# Mutating a minibinder against a cysteine hydrolase

The target is a cysteine hydrolase from Actinomycetes.

Target sequence: MPPKEVADQLVEANVTLADAFHAAGLPVVWVHATGLPPGRVERPIPEDDELPEWFADLDGRLPAREGDLHIDKPRTISAFSRTDLAEKLRAEGVTQVVFTGIAMGAGVEASARSAFDEGFTVTVVSDAVVDGDPERQRASLGHDIPSIGGVATVAEVVADLAKR

Starting binder sequence: MEFEVDDNLVEEVRAYAAEVIRELERESPEFARQFRRMISALIEYIRSDLFQKDGRRRRLTIRVMPQDGLLYYNFSVEYLD

Co-folded model of the target and the binder:
């Protein structure tokens, strides 16, 4: 698990992004990842109740508002898997998706890959994602994501929004 | 570093960023490049109509920390009443 200070910075980055998307009149999607994925794995993840207390508190610190989209799914699983997310995004006229969250090399990467497969332009926000495994984070941001989209900072994303 | 969002924000951010970049360049030109890229985008955002039309009282924070061969850096905006 990342240090609490890094997690606090992650929340602040996501608040800044969400506020900017709201101000620009653009859709915001909140992905609620709870529970273990189905199937057997060689390296299992901790159950929800084995996670630090501050991790469970993160959801309450985010600026969700009426009209935002909400997706529920098991941890590590793509937000697009067996959901209507792609259909909802297309109905809103979305062509480009910006990804943040935890964990970069697991659920965030899986969701980014799904969006690429669905034909969306993909951006992952490097200072708004975190992974408890630094090697997995470097591999995802340095190699995997650039093959399916781009990597940008929060500042770059909000500057692009401002050009609209 | 914390800044009040006012008419001097761009000038204050530039002055702070110039000092940090000078220090980072002595230690790692790559760190300086990364921070400069973020600061350039941030200044573009601060100058934008999207940012400027928000009349609510705000504080901008810039964080930068080189540690263990990596550079940790970001900015955030907090609304104040």

Every structure and outcome below reflects a computed prediction of the interface, not a laboratory measurement.

1. The first step makes Leu42Glu + Glu44Tyr in helix 2 of the binder. The parent, here the starting design, cannot be placed reliably on the target, so neither residue has assignable contacts. Predicted binding is reduced, and the pair is dropped. The variant's placement is also uncertain. Trading a hydrophobic leucine for a charge might disturb the helix's packing, but either mutation could be responsible.

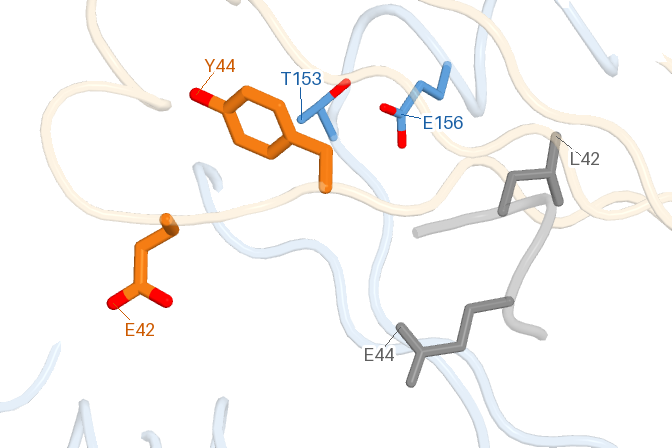
Leu42Glu + Glu44Tyr, with the parent laid onto the variant's pose, shows old side chains in gray, new ones in orange, and target Thr153 and Glu156 in blue. Throughout, dashed lines are the polar contacts of just the one model drawn; the text goes by what most predictions agree on, which may be fewer bonds.

2. Ala41Ile replaces a methyl group in helix 2 with a larger, branched side chain. The alanine has no defined partner on the target. The mutation is predicted to impair binding and is not kept. No dependable binding geometry emerges, so contacts cannot explain the loss, although the added bulk may be hard to accommodate.

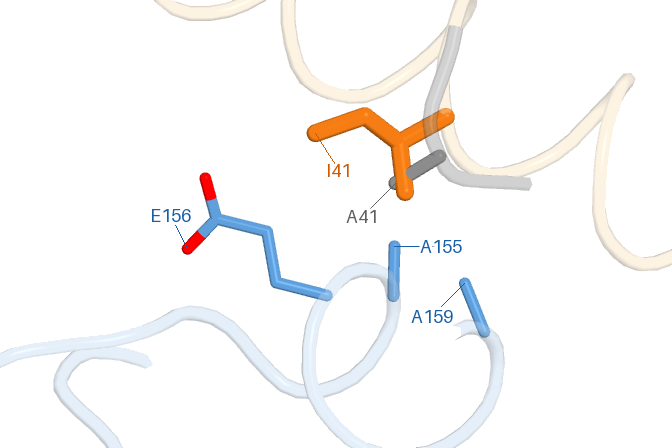
Ala41Ile is shown with target Ala155, Glu156 and Ala159.

3. Ser76His puts an imidazole ring in place of a small hydroxyl side chain in strand 3, again with no established contacts. Predicted binding is essentially unchanged, and the parent stays. The variant remains without a clear position on the target, giving no sign that histidine finds a useful partner.

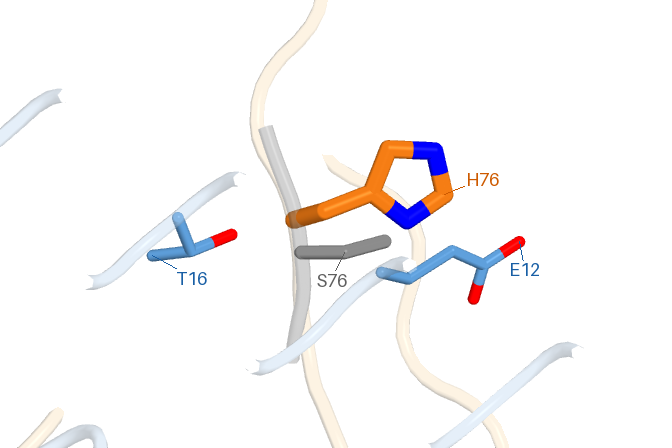
Ser76His is shown with target Glu12 and Thr16.

4. Tyr45Ile exchanges an aromatic residue of helix 2, whose contacts are undefined, for a shorter aliphatic one. Predicted binding is reduced, so tyrosine is retained. Neither design is placed well enough to show why. The ring may offer a surface that isoleucine cannot match.

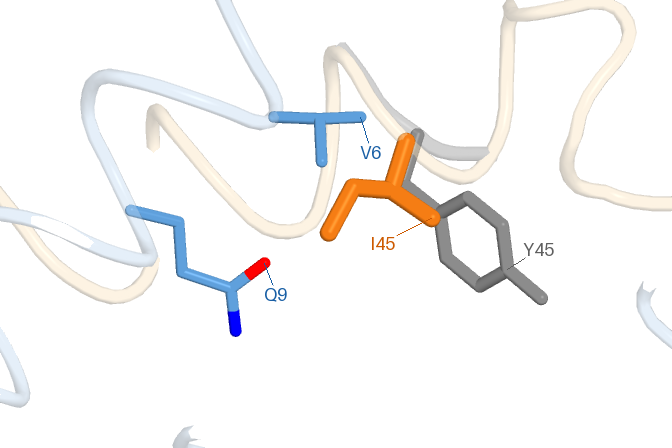
Tyr45Ile is shown with target Val6 and Gln9, the parent laid onto the variant's pose.

5. Ala41Gly + Tyr73Phe removes a methyl group from helix 2 and a hydroxyl from strand 3. Neither old residue has a known partner in this parent. Together the mutations are predicted to impair binding, and they are set aside. The interface is still unresolved, and the two effects cannot be separated.

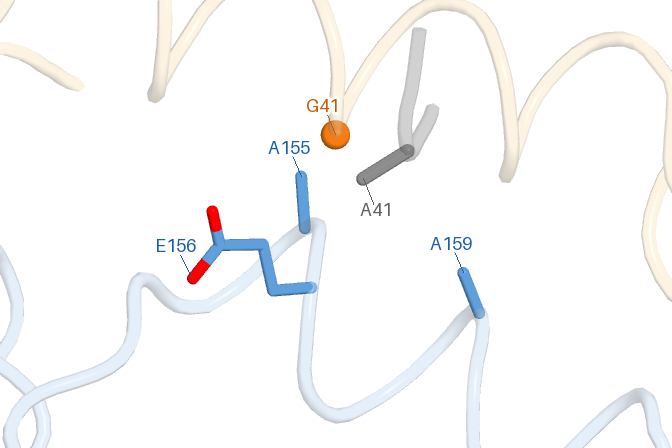
Ala41Gly is shown with target Ala155, Glu156 and Ala159.

6. Gln67Tyr replaces a flexible polar residue in strand 2, with no assignable contacts, by an aromatic one. Predicted binding is improved, and this variant becomes the parent. The binder now adopts a well-defined position, with Tyr67 resting against Pro3 near the target's N terminus. Aromatic faces pair well with proline rings, so this contact plausibly helps to fix the binder in one orientation.

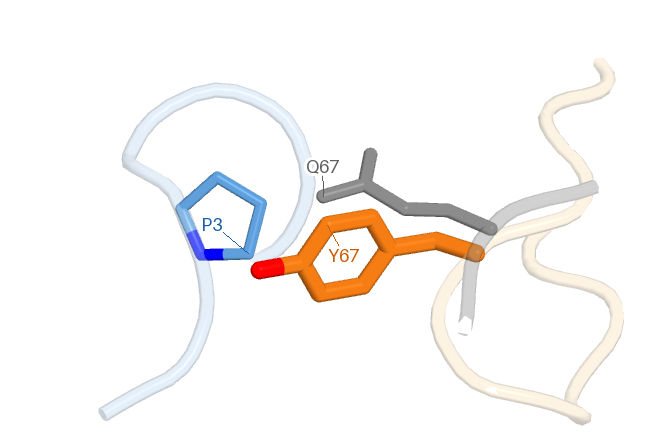
Gln67Tyr is shown with target Pro3, the earlier binder laid onto the variant's pose.

7. Ser48Val + Leu70Phe enlarges two side chains. In the parent, Ser48 lies in a loop and grazes target Ala162, while Leu70 in strand 3 sits against target Pro134, Gln137 and Arg138. Predicted binding is greatly reduced, and both mutations are discarded. The binder no longer has a reliable placement. Phenylalanine may fit poorly where leucine lay, or valine may disturb the loop; this step alone cannot distinguish them.

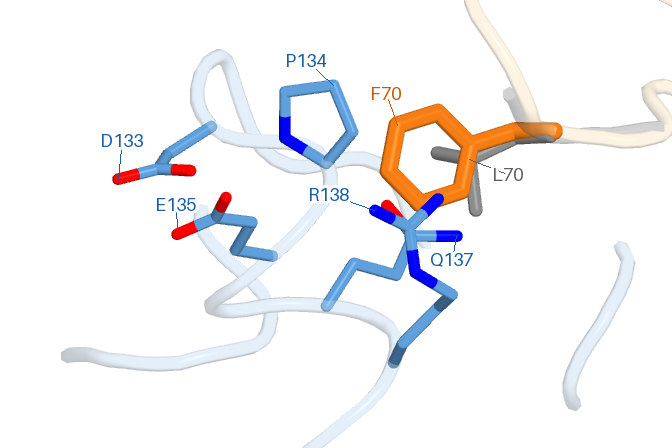
Leu70Phe is shown with target Asp133, Pro134, Glu135, Gln137 and Arg138, the variant laid onto the parent's pose.

8. Ala41Ile is now made in the parent carrying Tyr67, where the alanine nestles against Ala155 and Glu156 of a target helix. The mutation is predicted to impair binding severely, and alanine stays. The defined binding geometry is lost. A likely reason is that the two helices approach too closely here to admit a branched side chain, which would also agree with step 2.

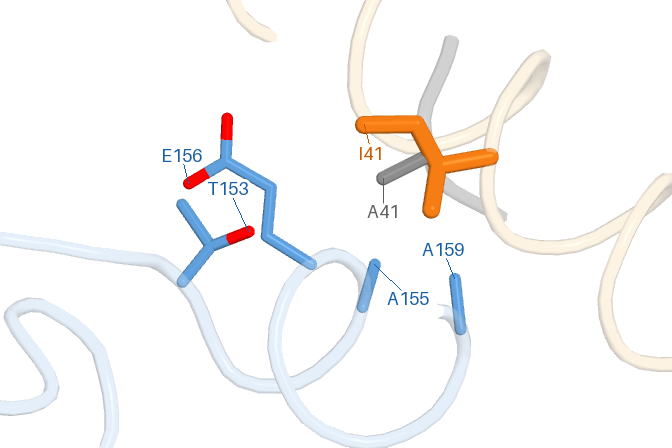
Ala41Ile is shown with target Thr153, Ala155, Glu156 and Ala159.

9. Ala41Trp places the largest side chain at the same site, replacing the methyl group that meets target Ala155 and Glu156. Predicted binding is sharply reduced, and the parent is kept. No trustworthy contacts remain to inspect. Since a flat aromatic ring and a branched aliphatic group both fare badly, size is the probable obstacle.

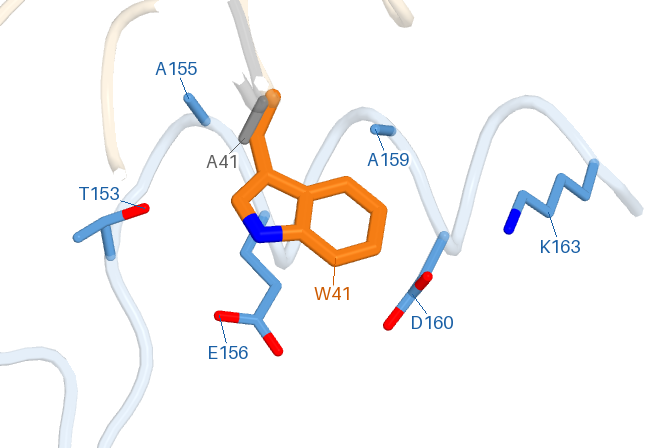
Ala41Trp is shown with target Thr153, Ala155, Glu156, Ala159, Asp160 and Lys163.

10. Ser48Val is made alone, altering the loop serine that lightly brushes target Ala162. Predicted binding is greatly reduced, so the mutation is dropped. The binder's placement becomes uncertain. So slight a contact hardly explains the loss, and the loop may instead need serine's small size or hydrogen bonding to hold its shape. This mutation could account for step 7 by itself, leaving the effect of Leu70Phe unknown.

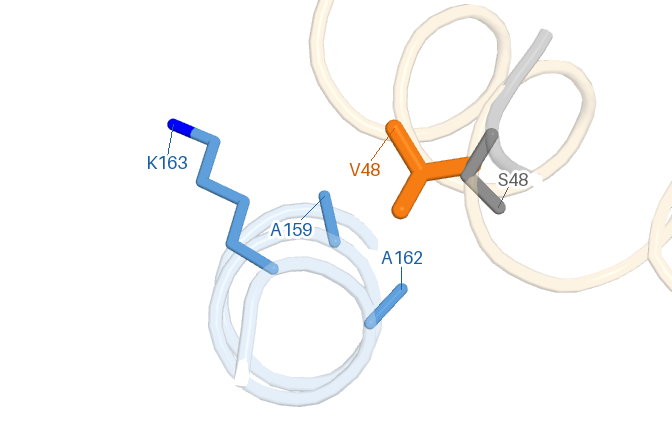
Ser48Val is shown with target Ala159, Ala162 and Lys163, the variant laid onto the parent's pose.

11. Asn74Arg introduces a long, positively charged side chain in strand 3. The asparagine lies against target Gln9 and forms hydrogen bonds to that residue's backbone and to target Glu12. The mutation is predicted to impair binding and is not carried forward. Although arginine could in principle pair with Glu12, the variant has no settled position on the target. A compact amide probably fits this helix surface better.

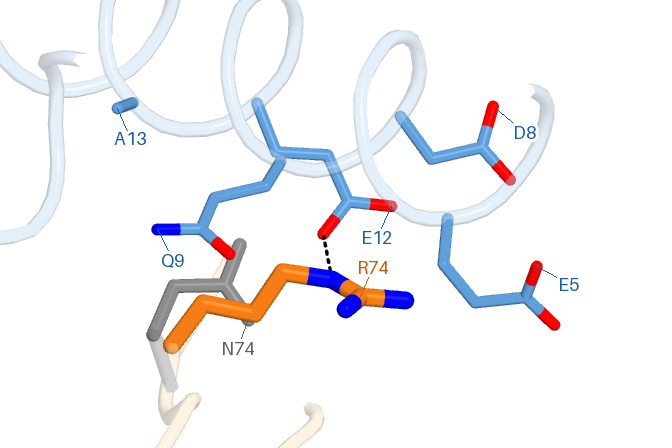
Asn74Arg is shown with target Glu5, Asp8, Gln9, Glu12 and Ala13.

12. Tyr45Phe + Leu70Gln alters two contact patches. Binder Tyr45 covers target Val158, Ala159 and Ala162, and Leu70 meets target Pro134, Gln137 and Arg138. Predicted binding is reduced, and the parent stands. Phe45 keeps Val158 and Ala159 but loses Ala162, while Gln70 only skims Pro134 and Arg138. In the adjoining binder loop, Asp68 loses its contact with Pro134, and Gly69 its backbone hydrogen bond to Arg138. Binder Met38 settles against target Ala155, apparently too little to compensate. The pattern suggests that leucine helps hold this loop on the target, though neither mutation is isolated.

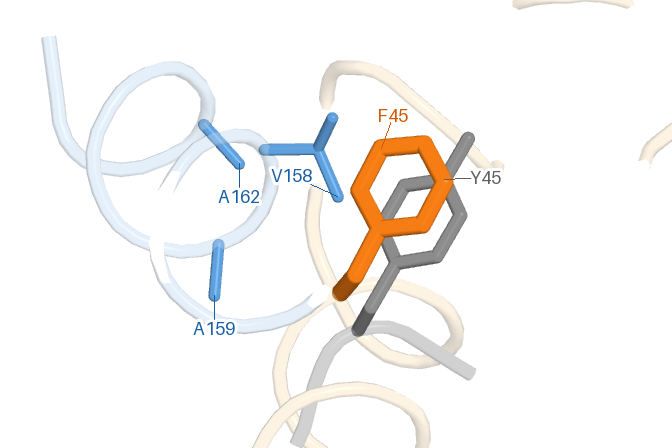
Tyr45Phe is shown with target Val158, Ala159 and Ala162.

13. Met38Phe + Tyr67Glu adds a ring to helix 2 and removes one from strand 2. Met38 makes only glancing contact with target Asp127, Thr153 and Ala155, while Tyr67 rests on target Pro3. The pair is predicted to impair binding and is discarded. The binder again lacks a dependable placement. Losing the ring against proline would be consistent with step 6, but the rigid phenylalanine may contribute too.

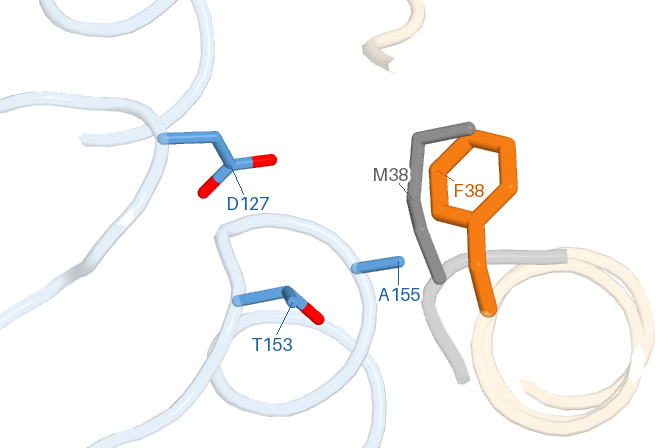
Met38Phe is shown with target Asp127, Thr153 and Ala155.

14. Ser40Asp + Ala41Gly changes neighboring residues in helix 2. Ser40 has no persistent contact with the target, whereas Ala41 sits against target Ala155 and Glu156. Predicted binding is greatly improved, and the double mutant becomes the parent. Asp40 likewise finds no lasting partner, and Gly41 lightly touches Ala155, Glu156 and Ala159. Removing the methyl group may let the helices seat more comfortably, in keeping with the losses for isoleucine and tryptophan. However, Asp40 could act indirectly, and glycine was part of an unfavorable pair in step 5, so the gain belongs to the two mutations together.

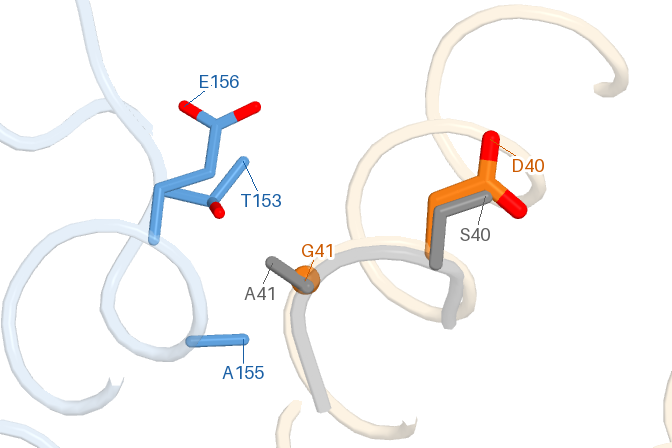
Ser40Asp + Ala41Gly is shown with target Thr153, Ala155 and Glu156.

15. Tyr73Phe removes the hydroxyl from a strand 3 ring that lies against target Asp127. The mutation is predicted to improve binding and is carried forward. Phe73 keeps the Asp127 contact and adds target Thr153, although binder Asn74 loses its hydrogen bond to target Glu12. The ring may fit more snugly without a hydroxyl to accommodate, and that hydrogen bond appears dispensable. The parent now holds both mutations from step 5, which suggests that their value depends on Tyr67, Asp40 or both.

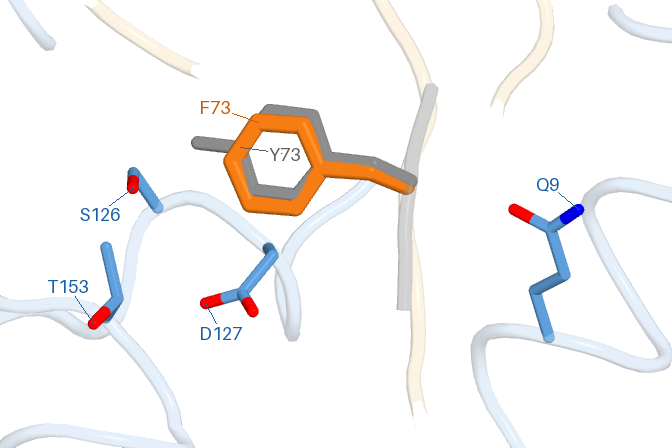
Tyr73Phe is shown with target Gln9, Ser126, Asp127 and Thr153.

16. Ser48Val is made in this updated parent, where the serine still only just reaches target Ala162. Predicted binding is greatly reduced, and serine is retained. Once more the binder cannot be positioned with confidence. The gains elsewhere do not offset the mutation, supporting the inference that the loop tolerates valine poorly.

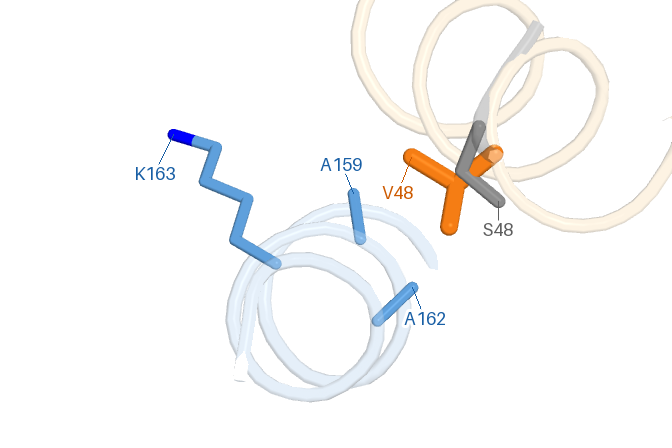
Ser48Val is shown with target Ala159, Ala162 and Lys163, the variant superimposed on the parent's pose.

The best design is the one from step 15, carrying Ser40Asp + Ala41Gly + Gln67Tyr + Tyr73Phe. Its predicted binding is greatly improved over the start, and its interface is modelled with confidence.

Final binder sequence: MEFEVDDNLVEEVRAYAAEVIRELERESPEFARQFRRMIDGLIEYIRSDLFQKDGRRRRLTIRVMPYDGLLYFNFSVEYLD

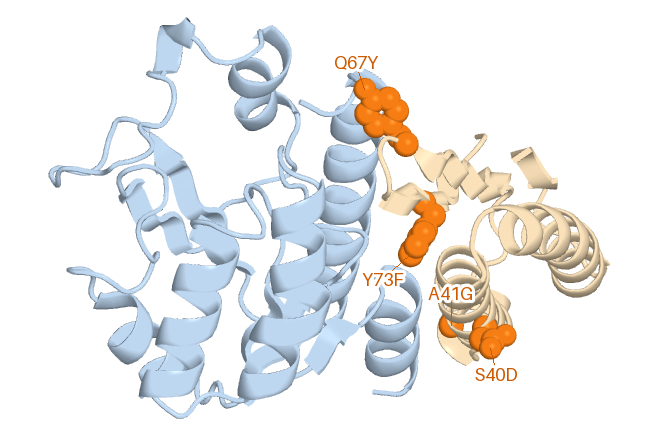
The whole final complex shows the target in pale blue and the binder in pale orange, with side chains that differ from the start as orange spheres.

The predictions favor a binder that lays helix 2 closely along the target's C-terminal helix. Binder position 41 should be very small, with glycine alongside Asp40 the best combination tried. Binder Tyr45 covers the hydrophobic patch of target Val158, Ala159 and Ala162, with binder Leu50 also meeting Ala162. Complementary charges flank this packing: binder Arg37 forms a salt bridge with target Glu156 and a hydrogen bond to the backbone of target Val151, while binder Glu44 pairs with target Lys163 despite lying near the like charge of Asp160.

On the binder's strands, the predictions favor mostly aromatic and hydrophobic side chains: Tyr67 on target Pro3, Leu70 on target Pro134, Gln137 and Arg138, and Phe73 on target Asp127 and Thr153. The compact Asn74 suits target Gln9. Other modelled contacts, untested by mutation, join binder Arg63 to Gln9, Asp68 to Pro134, the Gly69 backbone to Arg138, Tyr72 to Val6, and Phe75 to Thr16, Val154 and Ala155.

In the binder, the predictions argue against bulk at position 41, isoleucine at 45, valine at 48 and arginine at 74. Glutamate at 67 and glutamine at 70 also look unfavorable, although each appears only alongside another mutation.